User: The target, a bacterial YgiT-type zinc finger domain-containing protein, poses a problem of mixed chemistry: its site puts greasy side chains and strand edges beside charged groups that are costly to bury. How can a nanobody satisfy both?

Target: MKCLYCDGQMERKLSTYTINRKGFHLYLEEIPAYVCTRCGEKAYDEDEVESIQNMIKKLEEDISKVRATI

Starting nanobody: QVQLVESGGGSVQAGGSLRLSCAASGNISDNTIFGWFRQGPGKEREGVASISSRSGRAYYTDSVKGRFTISQDNAKNTIYLQMNSLKPEDTAMYFCAGSELLLVAFKFRPPYGYWGRGTQVTVSS

The predicted pose of the binder on its target:
Amino acid sequence: MKCLYCDGQMERKLSTYTINRKGFHLYLEEIPAYVCTRCGEKAYDEDEVESIQNMIKKLEEDISKVRATI
Amino acid sequence: QVQLVESGGGSVQAGGSLRLSCAASGNISDNTIFGWFRQGPGKEREGVASISSRSGRAYYTDSVKGRFTISQDNAKNTIYLQMNSLKPEDTAMYFCAGSELLLVAFKFRPPYGYWGRGTQVTVSS
């Protein structure tokens, strides 16, 4: 499998997913990913993208609700 | 909430050029992947180009390689699509989208988490 951006070989392994934005920082350890051996870019399959993005959306919704009750 | 607003669409003759803009606002993450998608009349939505905010690297579908260029201006949180040598087949509603994760394959309707409302591009012969 080749990297979409640099054409390097992709390696399937566990890695840490991180996201930083105003209001929260998320670190998910041991998440399966495809990691480029040349440029280090991380990519995910469709199920992984859907699952993690849905979790982030729910977090943003819940944070908004907590802030609005005050 | 992240909001994406496209602009720069319009009508142009074949062989012409247009530059689309996507202004991103709200709580944008530091590793967002931005993409341009399009949907022609009676067709399914298809991917056009993507760019990683973190690396600045870009990917293009075969039908637009060499003609379209995706770029970003981090200072303005704006993503551009420069479209040159336009063909009638490029006529479509063009959408800007964002994802928190890079999909291992550029797919025709990936689960991008944020979408704009679209801007129309019409190329006449």

Model: Mainly through its three binding loops, CDR1, CDR2 and CDR3. Nothing here is made or measured; all structures and outcomes are computed. Numbering is sequential along each chain, not by an antibody scheme. Every substitution is in the binder, and each mutant is built from and compared with the baseline, the best design so far.

User: What would you expect p.Asn31Lys, p.Arg57Trp and p.Leu103Arg to do to binding strength?

Model: Probably weaken it. In the baseline, Asn31 in CDR1 hydrogen-bonds to the backbone of target Thr18, Arg57 in CDR2 lies against target Tyr5, and Leu103 in CDR3 touches target Asp45, Glu46 and Val49. Arginine might seem suited to those acids, but the mutant has no reliable pose, and the blame cannot be divided.

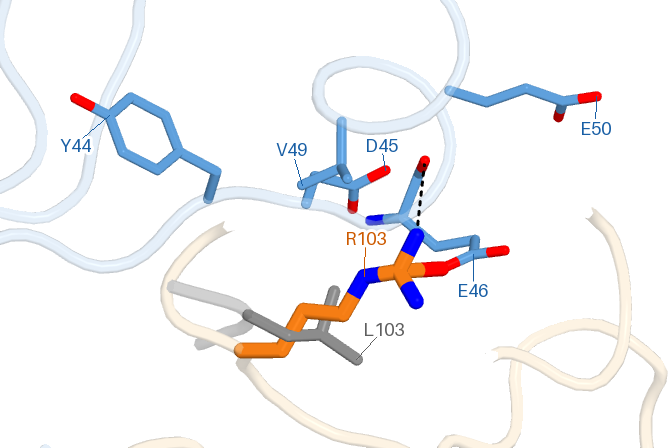
The p.Leu103Arg substitution near target Asp45, Glu46 and Val49, with the old side chain gray, the new one orange and target residues blue. Each close-up shows one of several predicted models, with close polar atoms joined by dashes; some don't hold up in repeat predictions, and the text doesn't count them.

User: Predict the consequence of p.Ser29Arg, p.Leu102Phe and p.Pro111Leu for target engagement.

Model: Probably weaker engagement, with no dependable placement. Ser29 meets target Ile19 and Arg21, while Pro111 rests on target Val49. Leu102 fits against target Tyr5, Glu41 and Ala43 and pairs backbones with Tyr44. All three replacements are larger, so crowding is plausible.

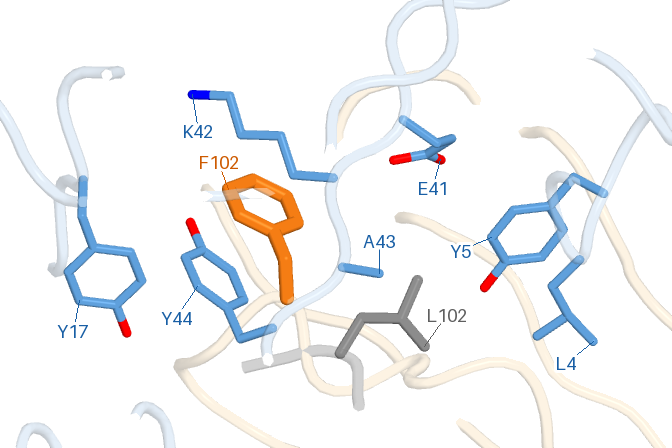
The p.Leu102Phe substitution near target Tyr5, Ala43 and Tyr44.

User: Rate p.Glu100Ser: helps, hurts, or neutral?

Model: Predicted to hurt. Glu100 in CDR3 forms a salt bridge with target Arg21, packs against Ile19, and hydrogen-bonds through its backbone to Tyr17 and Gln53. Serine lacks both the charge and the reach, which may explain why the pose becomes uncertain.

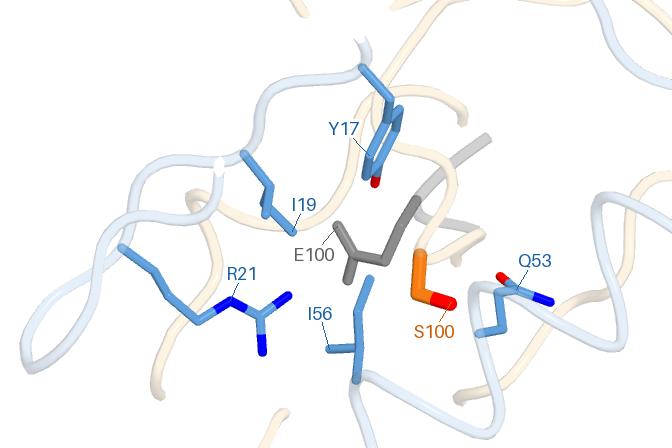
The p.Glu100Ser substitution, laid onto the baseline pose, near target Ile19 and Arg21.

User: What consequence do p.Asn27Tyr, p.Ser50Phe and p.Arg57Phe have for binding?

Model: Essentially none is predicted, so the baseline stays. Tyr27 lies against target Asn20 and Arg21, giving up asparagine's bond to the Lys22 backbone. Phe50 loses serine's hydrogen bond to target Tyr5, while Phe57 keeps its Tyr5 contact and adds target Cys39. Binder Arg54 gains a salt bridge to target Glu41, but binder Asp30 loses its bonds to target Asn20. Gains and losses seem to cancel.

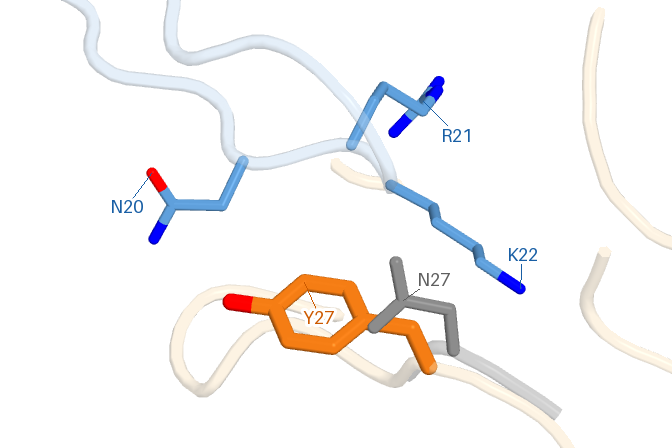
The p.Asn27Tyr substitution near target Asn20, Arg21 and Lys22, with the old binder laid onto the new pose.

User: Characterise the binding outcome of p.Ala58Thr, p.Glu100Ala and p.Tyr114Asn.

Model: Impaired binding is predicted, without a trustworthy pose. Ala58 only grazes target Tyr5, but Glu100 and Tyr114 both engage target Arg21, the latter by a hydrogen bond. Removing both partners of that arginine is a possible cause.

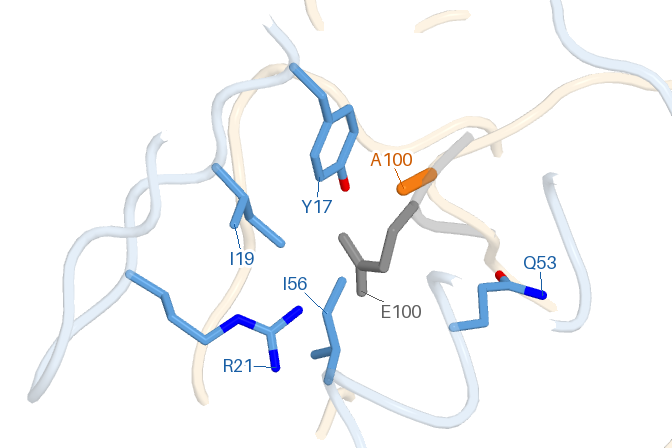
The p.Glu100Ala substitution, laid onto the baseline pose, near target Ile19 and Arg21.

User: Is binding diminished in the p.Ile33Ala mutant?

Model: No, it is predicted to be about the same. Ile33 in CDR1 merely brushes target Tyr5, and alanine makes no lasting contact. Binder Asp30 again loses its bonds to target Asn20, suggesting that they contribute little. The baseline is retained.

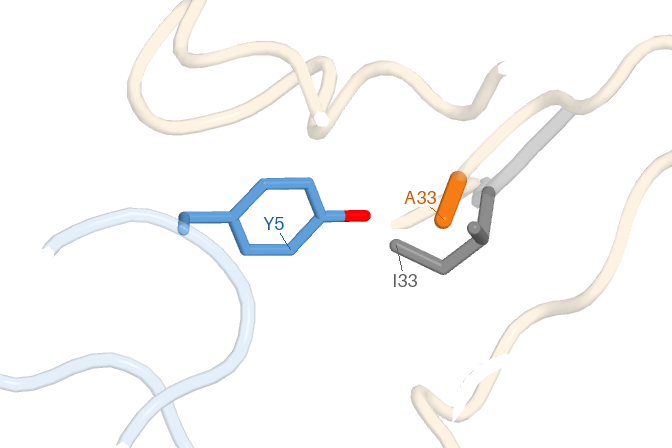
The p.Ile33Ala substitution near target Tyr5.

User: What would you expect from p.Ser29Thr, p.Ser55Lys and p.Val104Gly?

Model: Probably weaker binding, with the pose unresolved. Ser29 touches target Ile19 and Arg21, and Ser55 skims target Glu41. Val104 is my suspect: it nestles among target Met1, Tyr34, Ala43 and Tyr44, pairing backbones with the last. Glycine would vacate that space and loosen the loop.

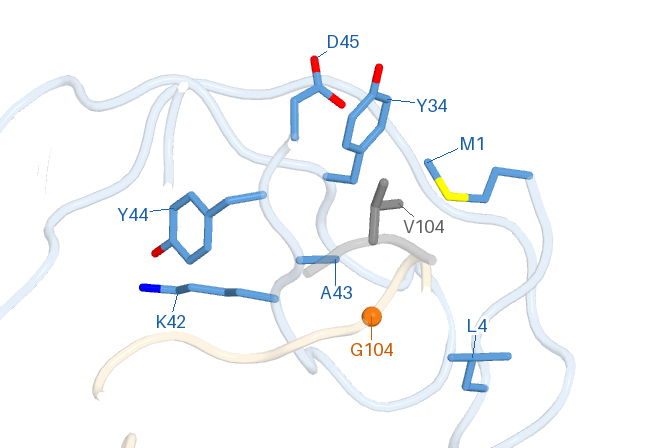
The p.Val104Gly substitution near target Met1, Tyr34, Ala43 and Tyr44.

User: Predict target engagement with p.Glu100Gly, p.Pro111Met and p.Tyr114Ser.

Model: Probably weaker engagement, and no clear pose emerges. The side chains at 100 and 114 that hold target Arg21 are both cut back, and the proline against target Val49 is replaced. Gaining glycine while losing proline may also make CDR3 harder to order.

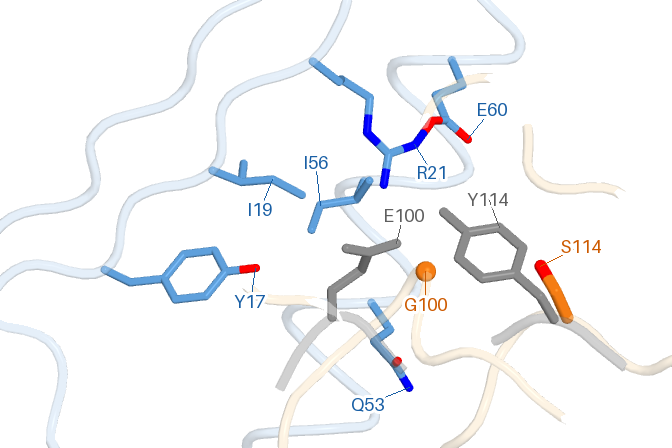
The p.Glu100Gly and p.Tyr114Ser substitutions, laid onto the baseline pose, near target Ile19, Arg21 and Gln53.

User: Rate p.Asn31Leu, p.Ser52Arg and p.Gly113Lys: help, hurt, or neutral?

Model: Together they are predicted to hurt, leaving the placement doubtful. Leucine's side chain cannot replace Asn31's hydrogen bond to target Thr18. Arginine may be too long where Ser52 meets target Tyr5, and Lys113 puts positive charge near target Lys57. Any could be responsible.

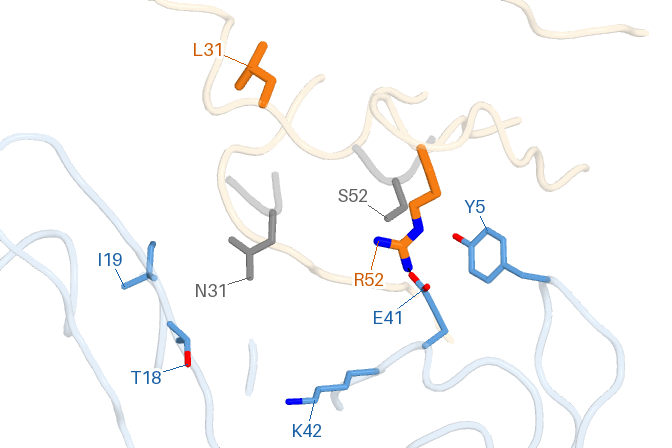
The p.Ser52Arg and p.Asn31Leu substitutions near target Tyr5, Thr18 and Glu41.

User: What consequence do p.Leu101Thr, p.Tyr112Gln and p.Tyr114Gly have for binding?

Model: Modelled binding becomes weaker, with no settled pose. Leu101 occupies a largely hydrophobic pocket of target Tyr17, Tyr44, Val49, Ile52 and Gln53, which the smaller, polar threonine probably fills poorly. Tyr112 hardly reaches target Gln53, but Tyr114's bond to target Arg21 is also sacrificed, so the cause is not isolated.

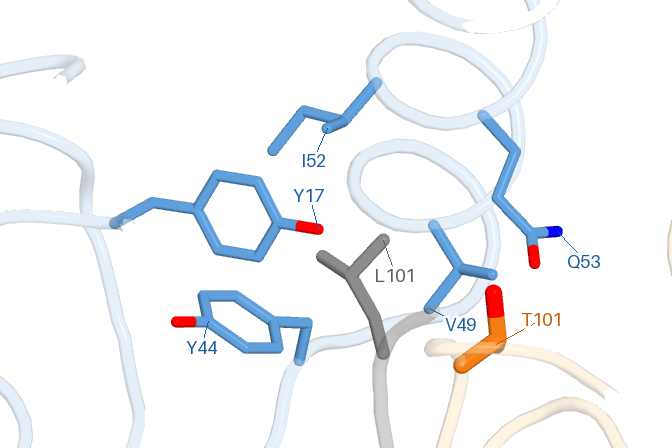
The p.Leu101Thr substitution, laid onto the baseline pose, near target Tyr17, Tyr44, Val49 and Ile52.

User: Characterise the binding outcome of p.Pro111Val.

Model: Improved binding is predicted, and this mutant becomes the baseline. Pro111 packs against target Val49 and makes a backbone hydrogen bond to Gln53, whereas valine only grazes Gln53. However, binder Arg109 gains a salt bridge to target Glu46. Releasing proline's constraint may let the loop settle differently.

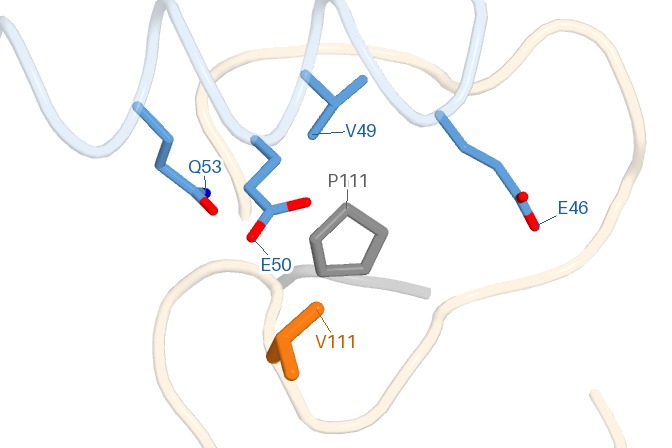
The p.Pro111Val substitution near target Glu46, Val49 and Gln53.

User: Is binding diminished in the p.Ser52Leu mutant?

Model: Yes, greatly diminished in the prediction, and no convincing pose remains. Ser52 in CDR2 sits against target Tyr5. Leucine could suit an aromatic ring chemically, so I infer that it is too large for the gap, as arginine may be.

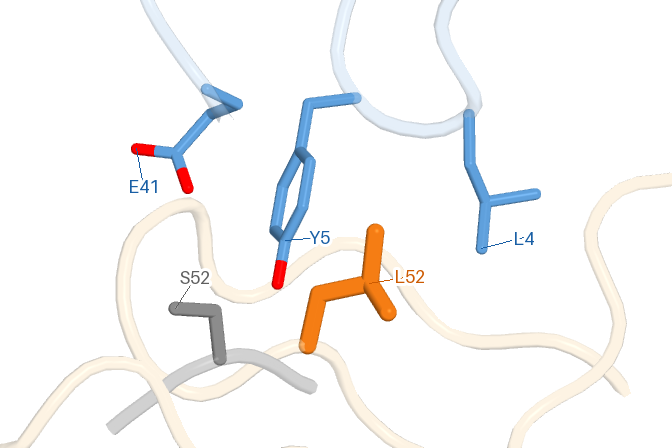
The p.Ser52Leu substitution near target Leu4, Tyr5 and Glu41.

User: What would you expect p.Leu103Pro, p.Phe106Leu and p.Phe108Pro to do to binding?

Model: Probably strengthen it, and all three enter the baseline. Leu103's packing against target Asp45 and Glu46 gives way to glancing contacts, Leu106 loses phenylalanine's contact with target Leu4, and neither residue at 108 holds the target. Binder Pro110 now meets target Glu50, but the Arg109 salt bridge disappears. These contacts do not explain the gain; the new prolines may preorganise CDR3.

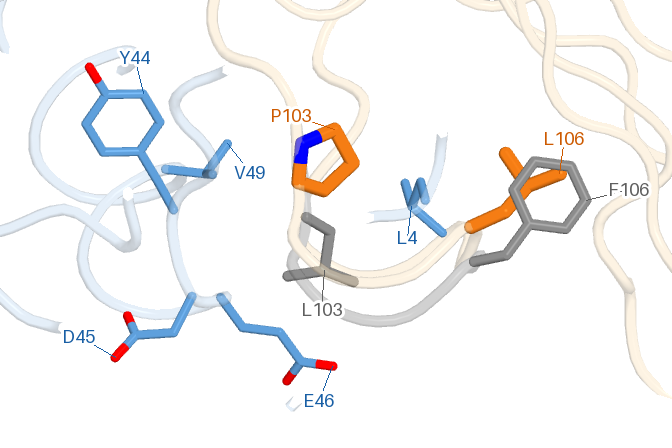
The p.Leu103Pro and p.Phe106Leu substitutions near target Leu4, Asp45 and Glu46.

User: Predict the consequence of p.Arg57Val, p.Gly98His and p.Leu101Arg for engagement.

Model: Probably far weaker engagement, with no credible pose. Valine forfeits the salt bridge that Arg57 now makes with target Glu41, and histidine adds bulk near target Gln53. Arg101 is the likeliest culprit, since it would bury a charge in leucine's hydrophobic pocket.

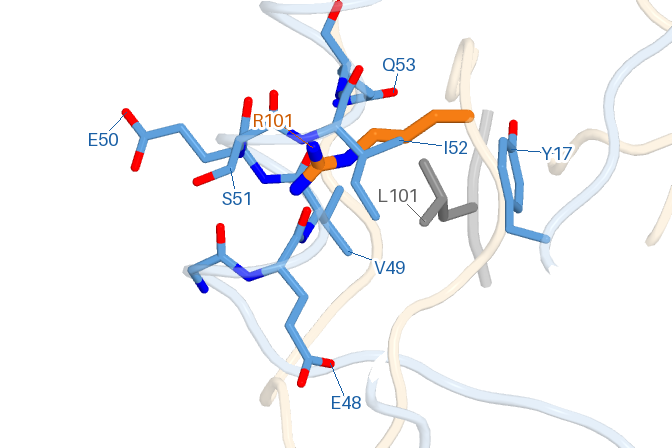
The p.Leu101Arg substitution, laid onto the baseline pose, near target Tyr17, Val49 and Ile52.

User: Rate p.Glu100Val: helps, hurts, or neutral?

Model: Predicted to hurt badly. Valine could offer hydrophobic surface to target Ile19, but cannot keep glutamate's salt bridge to target Arg21. The pose becomes unreliable, suggesting that this baseline depends on that bridge.

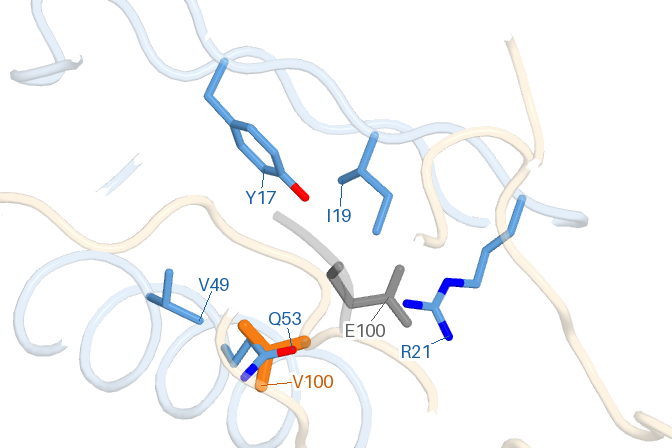
The p.Glu100Val substitution, laid onto the baseline pose, near target Ile19, Arg21 and Gln53.

User: What consequence do p.Asp30Ile, p.Tyr59Leu and p.Gly98Trp have for binding?

Model: Computed binding becomes much weaker. Ile30 loses all of aspartate's contacts with target Asn20, Leu59 keeps target Leu4 but loses Tyr5, and Trp98 only skims target Arg21 and Gln53. Binder Asn31 also releases target Thr18, and new contacts with target Lys57 do not compensate. Bonds to Asn20 are lost harmlessly in other mutants, so the wider losses probably matter.

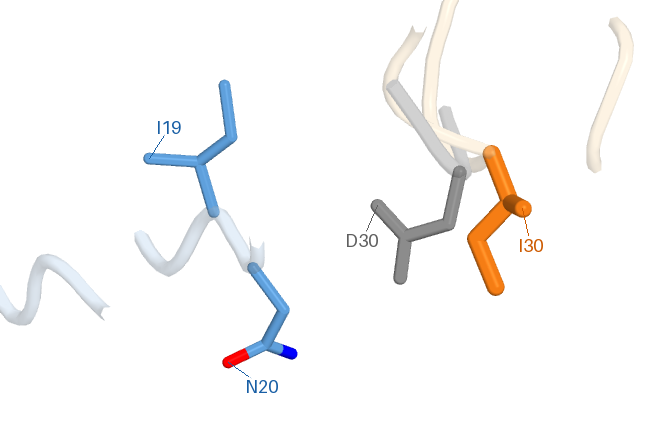
The p.Asp30Ile substitution near target Ile19 and Asn20.

User: Characterise the binding outcome of p.Ser52Val, p.Glu100Val and p.Pro110Arg.

Model: Improved binding is predicted, making this the baseline. Val52 packs against target Tyr5, which serine by now only grazes, and is more compact than leucine. Val100 loses the bridge to target Arg21 but keeps the backbone bonds and packing. Arg110 retains proline's contacts while adding salt bridges to target Glu46, Asp47 and Glu50, and binder Arg54 pairs with target Glu41. Since p.Glu100Val alone is harmful, its companions apparently compensate, though their shares are unknown.

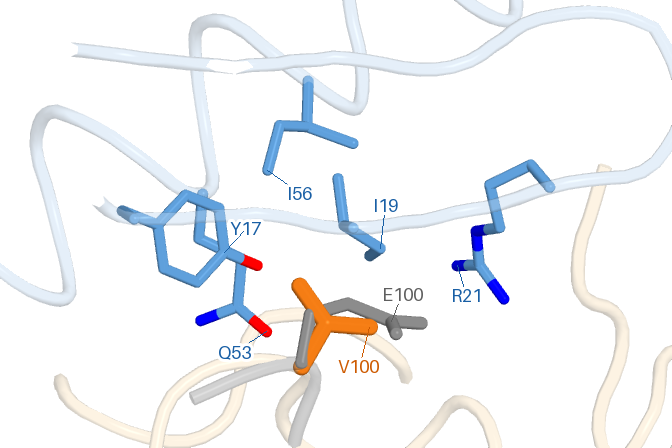
The p.Glu100Val substitution near target Tyr17, Ile19, Arg21 and Gln53.

User: Is binding diminished with p.Thr32Lys, p.Ala58Thr and p.Lys107Leu?

Model: No, it is predicted to be much the same, and the baseline stands. None of the original residues holds the target steadily, and of the replacements only Lys32 even brushes target Tyr5. Binder Tyr114 regains a hydrogen bond to target Arg21 without evident benefit.

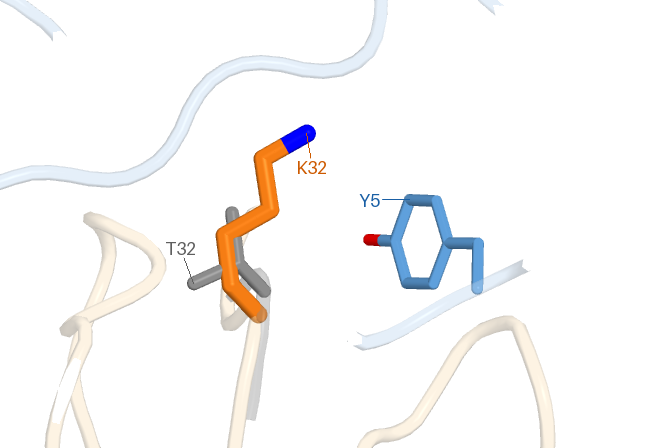
The p.Thr32Lys substitution near target Tyr5.

User: Which design is best overall, and what does this target want?

Model: The best carries p.Ser52Val, p.Glu100Val, p.Leu103Pro, p.Phe106Leu, p.Phe108Pro, p.Pro110Arg and p.Pro111Val. It is predicted to be far better than the start, with moderate confidence in its interface.

Final nanobody: QVQLVESGGGSVQAGGSLRLSCAASGNISDNTIFGWFRQGPGKEREGVASIVSRSGRAYYTDSVKGRFTISQDNAKNTIYLQMNSLKPEDTAMYFCAGSVLLPVALKPRRVYGYWGRGTQVTVSS

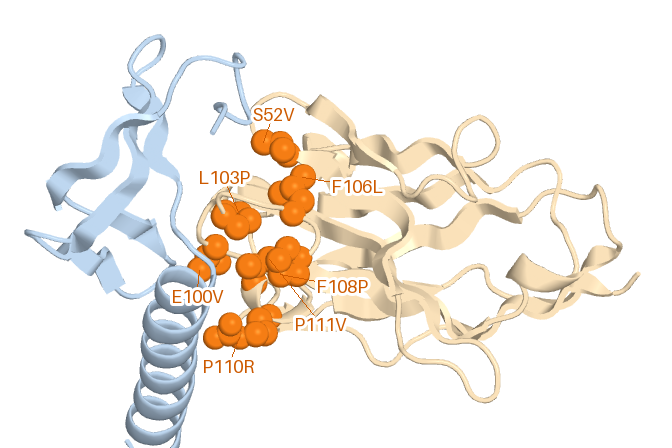
The final complex, with the target pale blue, the binder pale orange and side chains that differ from the start as orange spheres.

The predictions favor a hydrophobic CDR3 core: Leu101 in the pocket between target Tyr17 and Tyr44, with Leu102 and Val104 pairing backbones with target Tyr44. Around it, they favor Arg110 facing the target's acidic helix, valine at 111, and possibly loop-stiffening prolines at 103 and 108. In CDR2, the preferred arrangement has a compact residue at 52 against target Tyr5, with Arg54 and Arg57 reaching target Glu41 and Asp7. CDR1 makes no firm contact in the final model.

The predictions argue against leucine or longer side chains at 52, and against removing Glu100's charge without compensating contacts. Less certainly, because these changes come only in combinations, they disfavor polar or charged residues at 101, extra bulk at 98 or 102, and glycine at 104.